How can a binder grip a surface that mixes greasy side chains with charged ones? The target, a TfoX N-terminal domain-containing protein from the Terrabacteria group, poses this problem with a site made of strands and loops. The binder is a nanobody, numbered sequentially along its chain. Everything said here about binding comes from computed structures and outcomes, not from measurements.

Target: MELQALRQHLEEAAEQAAPGVPLSFRAMFGGLAAYAYGQVFASLSDVGLALKLPAQAQAALLEEAGAKRLQYDPGSPPSKQYVVVPEGFLARPEALAPWVKASLEHVAGLPPKARRR

Starting nanobody: QVQLVESGGGSVQAGGSLRLSCAASGNTSSLYSMGWFRQGPGKEREGVASIVFPSGNTYYTDSVKGRFTISQDNAKNTIYLQMNSLKPEDTAMYFCAGNTGKDFFGLLDEDDFYWGRGTQVTVSS

This is the structural model for those sequences.
């Protein structure tokens, strides 16, 4: 699925999940990173739409057929934070929005970023 | 701690070439990946090219595919960005980044990265 279509589906689900929360997007290595509250919460790429989620939500989403941990490179371990949503969720806001809401709530609770020494 | 120092920036005419270098020092064995980001005038910072050290695989943003090549030395202390067929839209400050996290970096938390100071690339028409 093309990046513009993934972005549109994410934006529709996010408006349903958290109306009026501003999103921003950055181009990264052939994909997009999606931000809310100054935090990255989603990855859009040729592997699909992945959401940053707390551990319990990750486990729940992974029980859905077609969900998988984000892995761009087979030489790296699968992500401990991001789960790719089933492709069938993308055009169904009622299926996608609860997971987007969980992701947005998760990153809203993260501490502000600090500069590395 | 890891320190990253870029070099090789400068001004060239459209169609020209430049080679950027990024030397890493300190606890470099902890790096899973390194890459190049850029920020053009009035634009957001974007990931340009990356290399994942365990696999050796490379990744590129679409606008540079076929023109830019990321590479590393055998010790993985230095990465390079060979930039060919340069265009005015490639004008940007180019930053080297290194990630110790086990997740793929480029699309994820930038606060987990080590960053260089940047090197300016200017491409005139």
């Amino acid at each position: 699925m093309e990046l513009q279509a993934l972005r549109q589906h994410l934006e529709e689900a996010a408006e349903q999940a958290a109306p009026g929360v501003p999103l921003s997007f950055r181009a990264m290595f052939g994909g997009l990173a999606a931000y809310a509250y100054g935090q990255v919460f989603a990855s859009l790429s040729d592997v699909g739409l992945a959401l940053k989620l707390p551990a319990q939500a990750q486990a729940a989403l992974l029980e859905e057929a077609g969900a998988k941990r984000l892995q761009y490179d087979p030489g790296s371990p699968p992500s401990k934070q991001y789960v790719v949503v089933p492709e069938g969720f993308l055009a169904r806001p009622e299926a996608l929005a609860p997971w987007v809401k969980a992701s947005l709530e998760h990153v809203a609770g993260l501490p502000p970023k600090a500069r590395r020494r | 701690q890891v320190q990253l120092v870029e070099s090789g920036g400068g001004s060239v005419q459209a169609g020209g070439s430049l080679r950027l270098s990024c030397a890493a020092s300190g606890n470099t064995s902890s790096l899973y990946s390194m890459g190049w980001f850029r920020q053009g005038p009035g634009k957001e910072r974007e990931g340009v090219a990356s290399i994942v050290f365990p696999s050796g695989n490379t990744y590129y943003t679409d606008s540079v595919k076929g023109r830019f090549t990321i590479s590393q030395d055998n010790a993985k202390n230095t990465i390079y960005l060979q930039m060919n067929s340069l265009k005015p839209e490639d004008t940007a400050m180019y930053f080297c980044a290194g990630n110790t996290g086990k997740d793929f970096f480029g699309l994820l938390d930038e606060d987990d990265f080590y960053w260089g100071r940047g090197t300016q690339v200017t491409v005139s028409s």

## Step 1: Position 107

Problem: Leu107 in the binder's CDR3 only grazes target Met28. What does the mutation L107S do?

Solution: Computed binding goes up, and the variant becomes the running best. Ser107 lightly touches target Val40 and Tyr82, while binder Tyr32 and Asn57 gain packing against target Pro77 and Asp73. Shedding an underused leucine may let the loops settle.

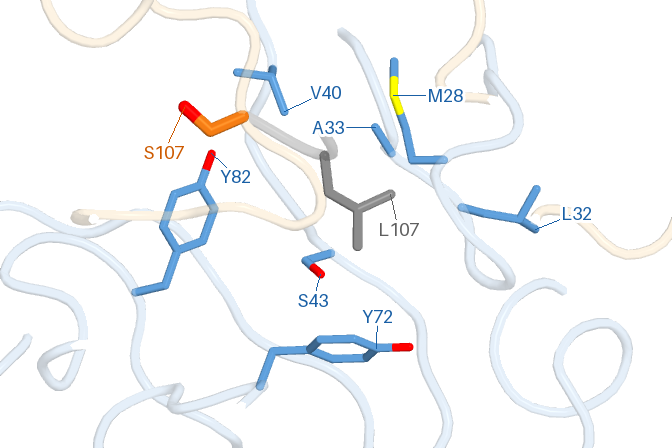
L107S with target Met28, Val40 and Tyr82, showing the old side chain in gray, the new in orange and the target in blue. Throughout, dashed lines are the polar contacts of just the one model drawn; the discussion ignores those that don't recur across predictions.

## Step 2: Position 102

Problem: In the running best, CDR3's Lys102 has no lasting target contact. How does K102V fare?

Solution: Predicted binding is improved, and the mutation is kept. Val102 rests against target Pro77, and binder Gly106 gains a backbone hydrogen bond to target Ser79, though Asn57 loses its new packing. A compact nonpolar group probably suits the proline ring better than a flexible, charged one.

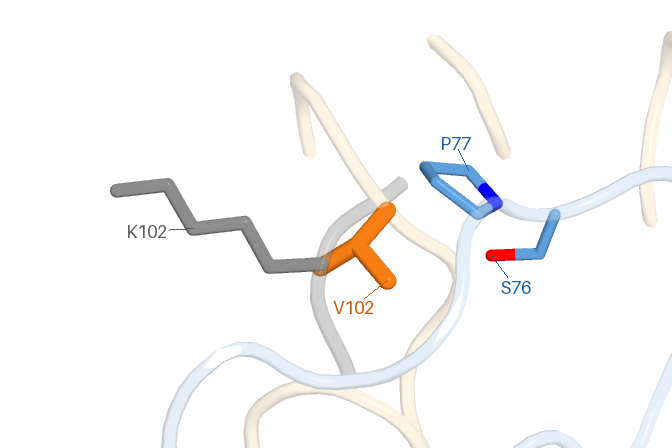
K102V beside target Ser76 and Pro77.

## Step 3: Positions 55, 59 and 103

Problem: CDR2's Ser55 and Tyr59 hydrogen-bond to target Asp73, with Tyr59 also lying against target Tyr72. CDR3's Asp103 contacts target Ser76. What follows from S55N, Y59H and D103T together?

Solution: The calculation strongly disfavors the trio, which is dropped. No reliable complex emerges. Losing two hydroxyls that serve Asp73 is a plausible cause, but no single mutation can be blamed.

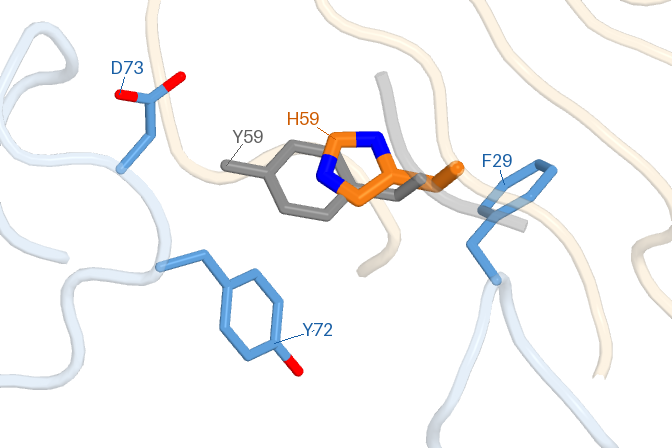
Y59H near target Phe29, Tyr72 and Asp73.

## Step 4: Position 108

Problem: CDR3's Leu108 nestles against target Met28, Ala33, Val40, Ser43 and Tyr82. What is the effect of L108D?

Solution: Computed binding goes down sharply, so leucine stays. The variant cannot be placed with confidence. Aspartate has leucine's branched outline, but burying its charge in this largely nonpolar patch is probably costly.

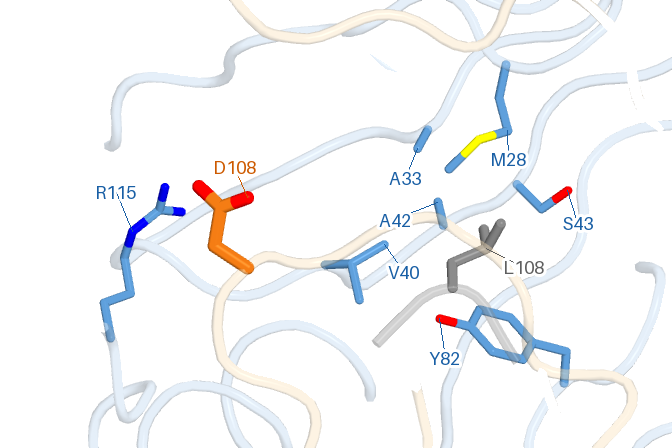
L108D laid onto the earlier design's pose, with target Met28, Ala33, Val40 and Tyr82.

## Step 5: Position 110

Problem: CDR3's Glu110 forms a salt bridge with target Arg26. What happens with E110D?

Solution: Predicted binding is greatly reduced, and glutamate remains. The binding geometry becomes uncertain. The charge is the same, so the shorter reach or different backbone preferences of aspartate may be responsible.

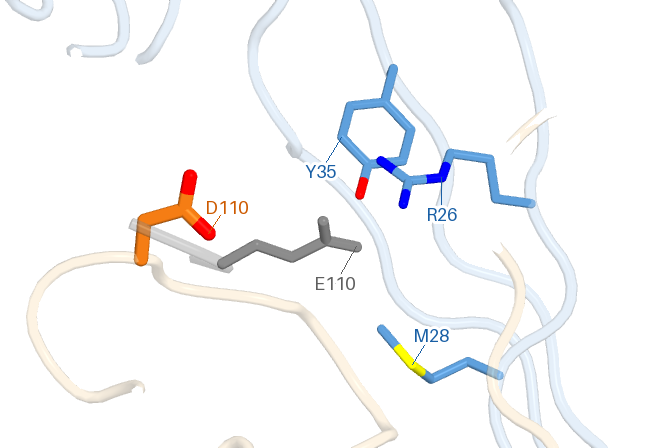
E110D laid onto the earlier design's pose, near target Arg26, Met28 and Tyr35.

## Step 6: Positions 54, 101 and 104

Problem: CDR2's Pro54 touches target Gly75. In CDR3, Gly101 brushes target Pro77 and Phe104 leans on target Phe29. How do P54D, G101A and F104L perform together?

Solution: The set is predicted to boost binding, and all three join the running best. Each position keeps its partner, while binder Phe105 gains contacts with target Gly31, Ser43 and Ser45. Better seating of that ring may explain the gain, which cannot be credited to any one mutation.

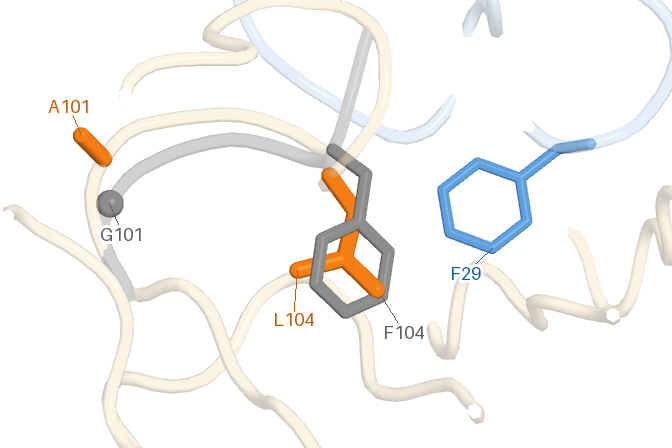
F104L and G101A, with target Phe29.

## Step 7: Position 105

Problem: CDR3's Phe105 sits among target Met28, Phe29, Gly31, Ser43, Ser45 and Tyr72. What does F105R change?

Solution: Computed binding goes down steeply, and phenylalanine is retained. Arg105 still touches Phe29 and Tyr72, bonds to the latter's backbone and forms a salt bridge with target Asp46. It loses the other partners, however, and binder Tyr59 loses packing too. The polar gains apparently cannot replace a well-fitted ring.

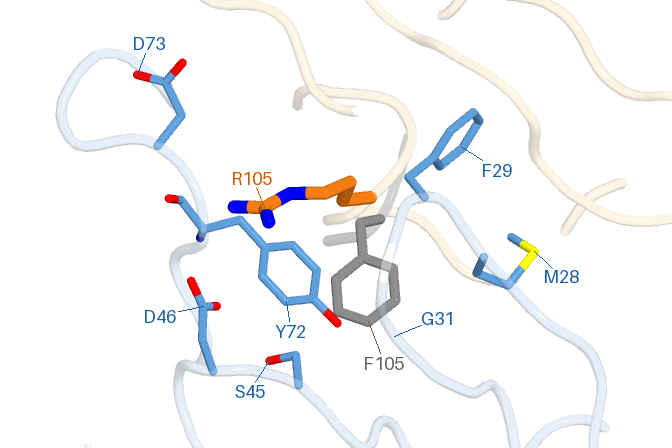
F105R among target Met28, Phe29, Asp46 and Tyr72.

## Step 8: Position 108 again

Problem: In the updated running best, Leu108 contacts target Met28, Ala33 and Val40. How does L108D behave here?

Solution: It is again heavily disfavored by the calculation and set aside. No dependable arrangement is found, consistent with the same penalty for burying a charge.

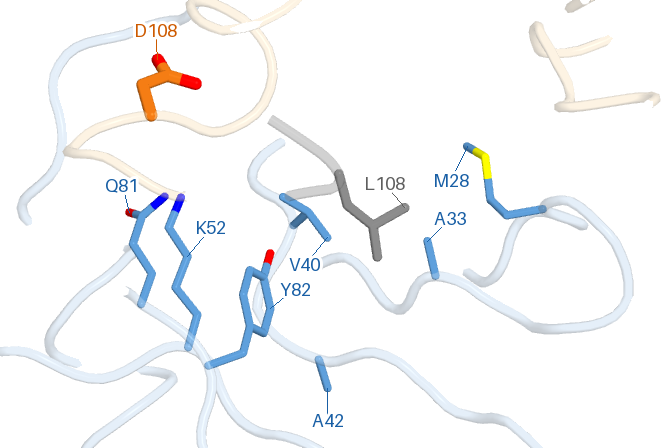
L108D laid onto the earlier design's pose, with target Met28, Ala33 and Val40.

## Step 9: Position 110 again

Problem: Glu110 now makes a backbone hydrogen bond to target Arg116. What does E110D do in this setting?

Solution: It is predicted to diminish binding greatly and is not kept. Asp110 has no persistent partner. Binder Leu104, Phe105 and Ser107 also lose contacts with target Phe29, Ser43 and Tyr82, respectively, suggesting a disturbance along CDR3.

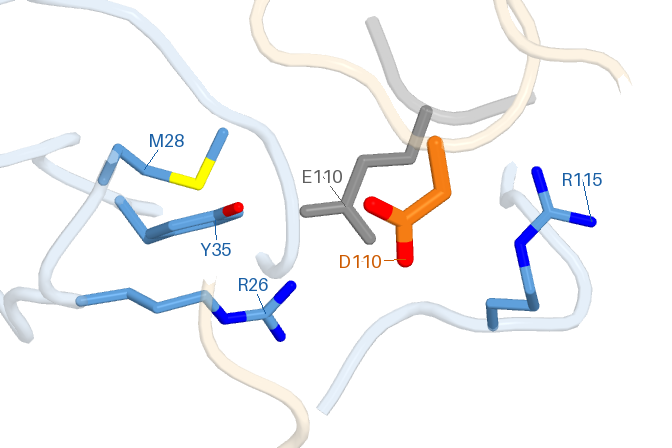
E110D near target Arg26, Met28 and Tyr35.

## Step 10: Position 104

Problem: CDR3's Leu104 lies against target Phe29. What comes of L104W?

Solution: Predicted binding is much reduced, so leucine stays. Trp104 still meets Phe29, but binder Ser107, Glu110 and Asp111 lose hydrogen bonds to target Tyr82, Arg116 and Ala114. The bulky indole may displace the loop in a way that leucine and phenylalanine do not.

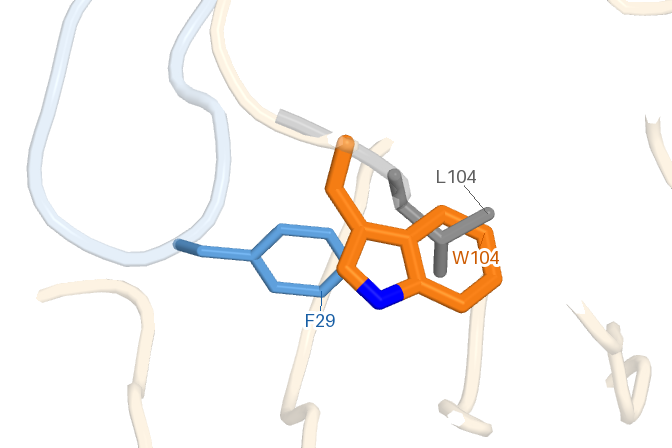
L104W beside target Phe29.

## Step 11: Another residue at 108

Problem: Leu108 occupies the patch formed by target Met28, Ala33 and Val40. How does L108Y compare?

Solution: Computed binding goes down markedly, and the mutation is discarded. The model gives no trustworthy placement. Taken with the aspartate results, this suggests that the patch selects for both modest size and nonpolar character.

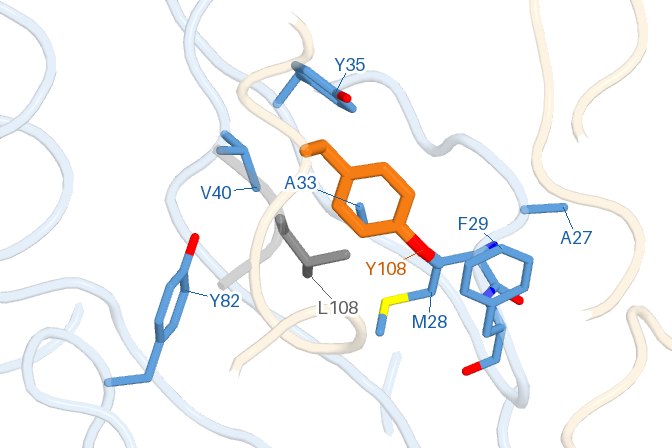
L108Y with target Met28, Ala33, Tyr35 and Val40.

## Step 12: Positions 104, 106 and 110

Problem: In CDR3, Leu104 touches target Phe29, Gly106 skims target Leu70, Ser79 and Tyr82, and Glu110 bonds to target Arg116. What about L104W, G106A and E110D combined?

Solution: The calculation strongly disfavors them, and none is kept. Trp104 retains Phe29, Ala106 grazes Tyr82, and Asp110 gains a salt bridge with Arg116. Meanwhile binder Phe105, Ser107 and Asp109 lose contacts with target Gly31, Tyr82 and Lys52. L104W and E110D each lose alone, so the role of G106A is unclear.

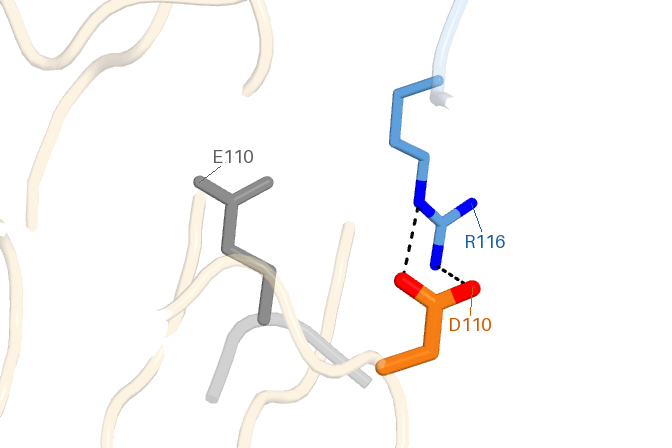
E110D beside target Arg116, with the old binder laid onto the new pose.

## Step 13: Positions 55, 105 and 108

Problem: Binder Ser55 hydrogen-bonds to target Asp73, while Phe105 and Leu108 cover the surface around target Met28. What results from S55T, F105R and L108D?

Solution: Predicted binding is sharply reduced, leaving the running best in place. No convincing complex forms. Either charged substitution could account for this, so little is learned about S55T.

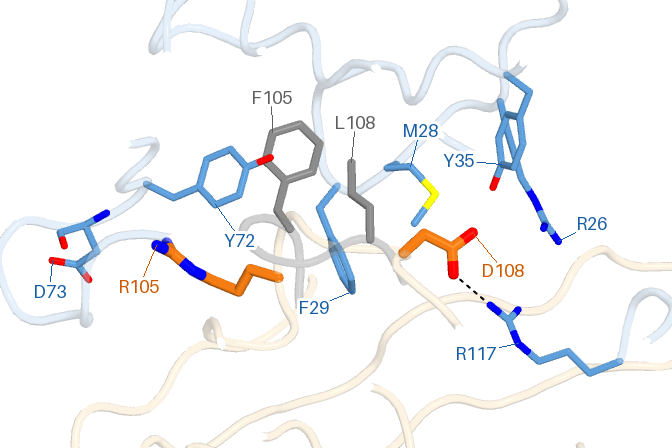
F105R and L108D, with target Met28, Phe29 and Tyr72.

## Step 14: Position 111

Problem: CDR3's Asp111 touches target Lys113 and hydrogen-bonds to the backbone of target Ala114 and, through its own backbone, to target Arg116. How does D111W fare?

Solution: Computed binding goes down a long way, and aspartate is retained. The variant's position is unresolved. A small acid probably suits this basic tail better than a large ring with no hydrogen-bond acceptor.

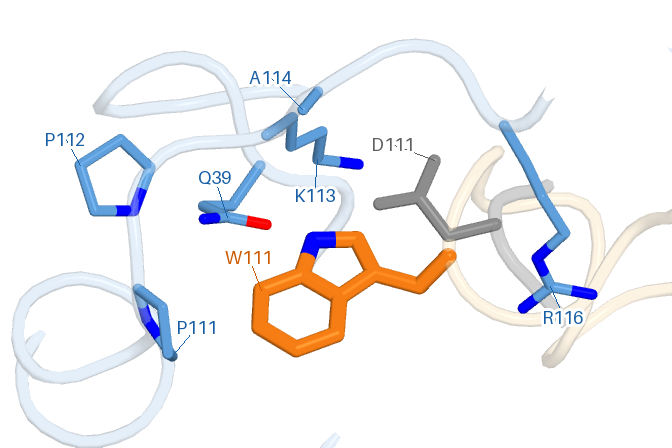
D111W near target Lys113, Ala114 and Arg116.

## Step 15: Positions 104, 106 and 108

Problem: Binder Leu104 meets target Phe29, Gly106 lies close to target Tyr82, and Leu108 contacts target Met28, Ala33 and Val40. What do L104W, G106A and L108D do together?

Solution: They are predicted to diminish binding severely and are dropped. Trp104 keeps Phe29, Ala106 bonds to Tyr82, and binder Asp103 gains a hydrogen bond to target Ser79. But Asp108 has no stable partner, and binder Tyr59, Phe105 and Ser107 lose contacts. As L104W and L108D each lose alone, G106A again cannot be judged.

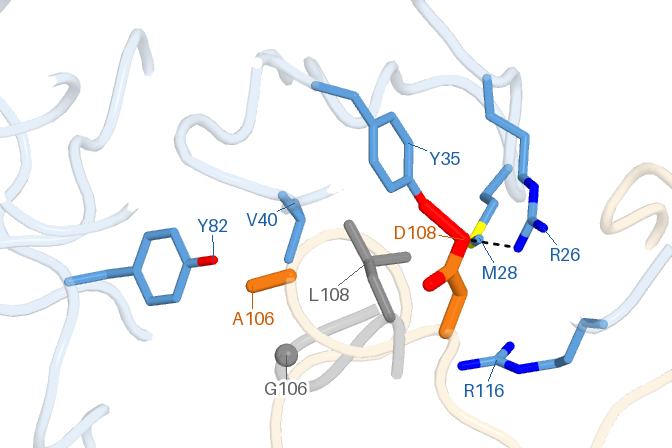
L108D and G106A with target Met28, Val40 and Tyr82, the old binder laid onto the new pose.

## What the target wants

The overall best comes from step 6 and carries P54D, G101A, K102V, F104L and L107S. Its predicted binding is greatly improved over the start, and its interface is modelled with confidence.

Final nanobody: QVQLVESGGGSVQAGGSLRLSCAASGNTSSLYSMGWFRQGPGKEREGVASIVFDSGNTYYTDSVKGRFTISQDNAKNTIYLQMNSLKPEDTAMYFCAGNTAVDLFGSLDEDDFYWGRGTQVTVSS

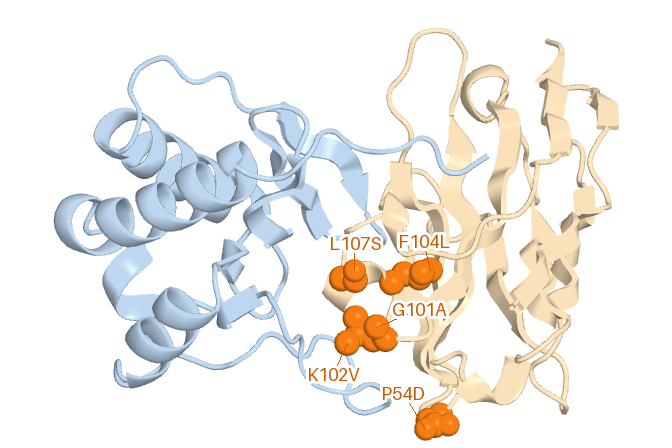
The final complex, with the target pale blue, the binder pale orange and side chains that differ from the start as orange spheres.

The predictions favor a nonpolar core: binder Phe105 and Leu108 around target Met28, and a side chain smaller than tryptophan at 104 against target Phe29. Framework Phe37 adds packing, though it is never varied. Nearby, the predictions prefer a small serine at 107 and a compact valine at 102, against target Pro77.

Polar contacts surround this core in the model. Binder Ser55, Asn57 and Tyr59 hydrogen-bond to target Asp73, Asp109 pairs with target Lys52, and Glu110 and Asp111 hold the target's basic tail.

The calculations advise against charge at 105 or 108, oversized rings at 104, 108 or 111, and shortening Glu110. Here, a new salt bridge does not make up in predicted binding for disrupted packing.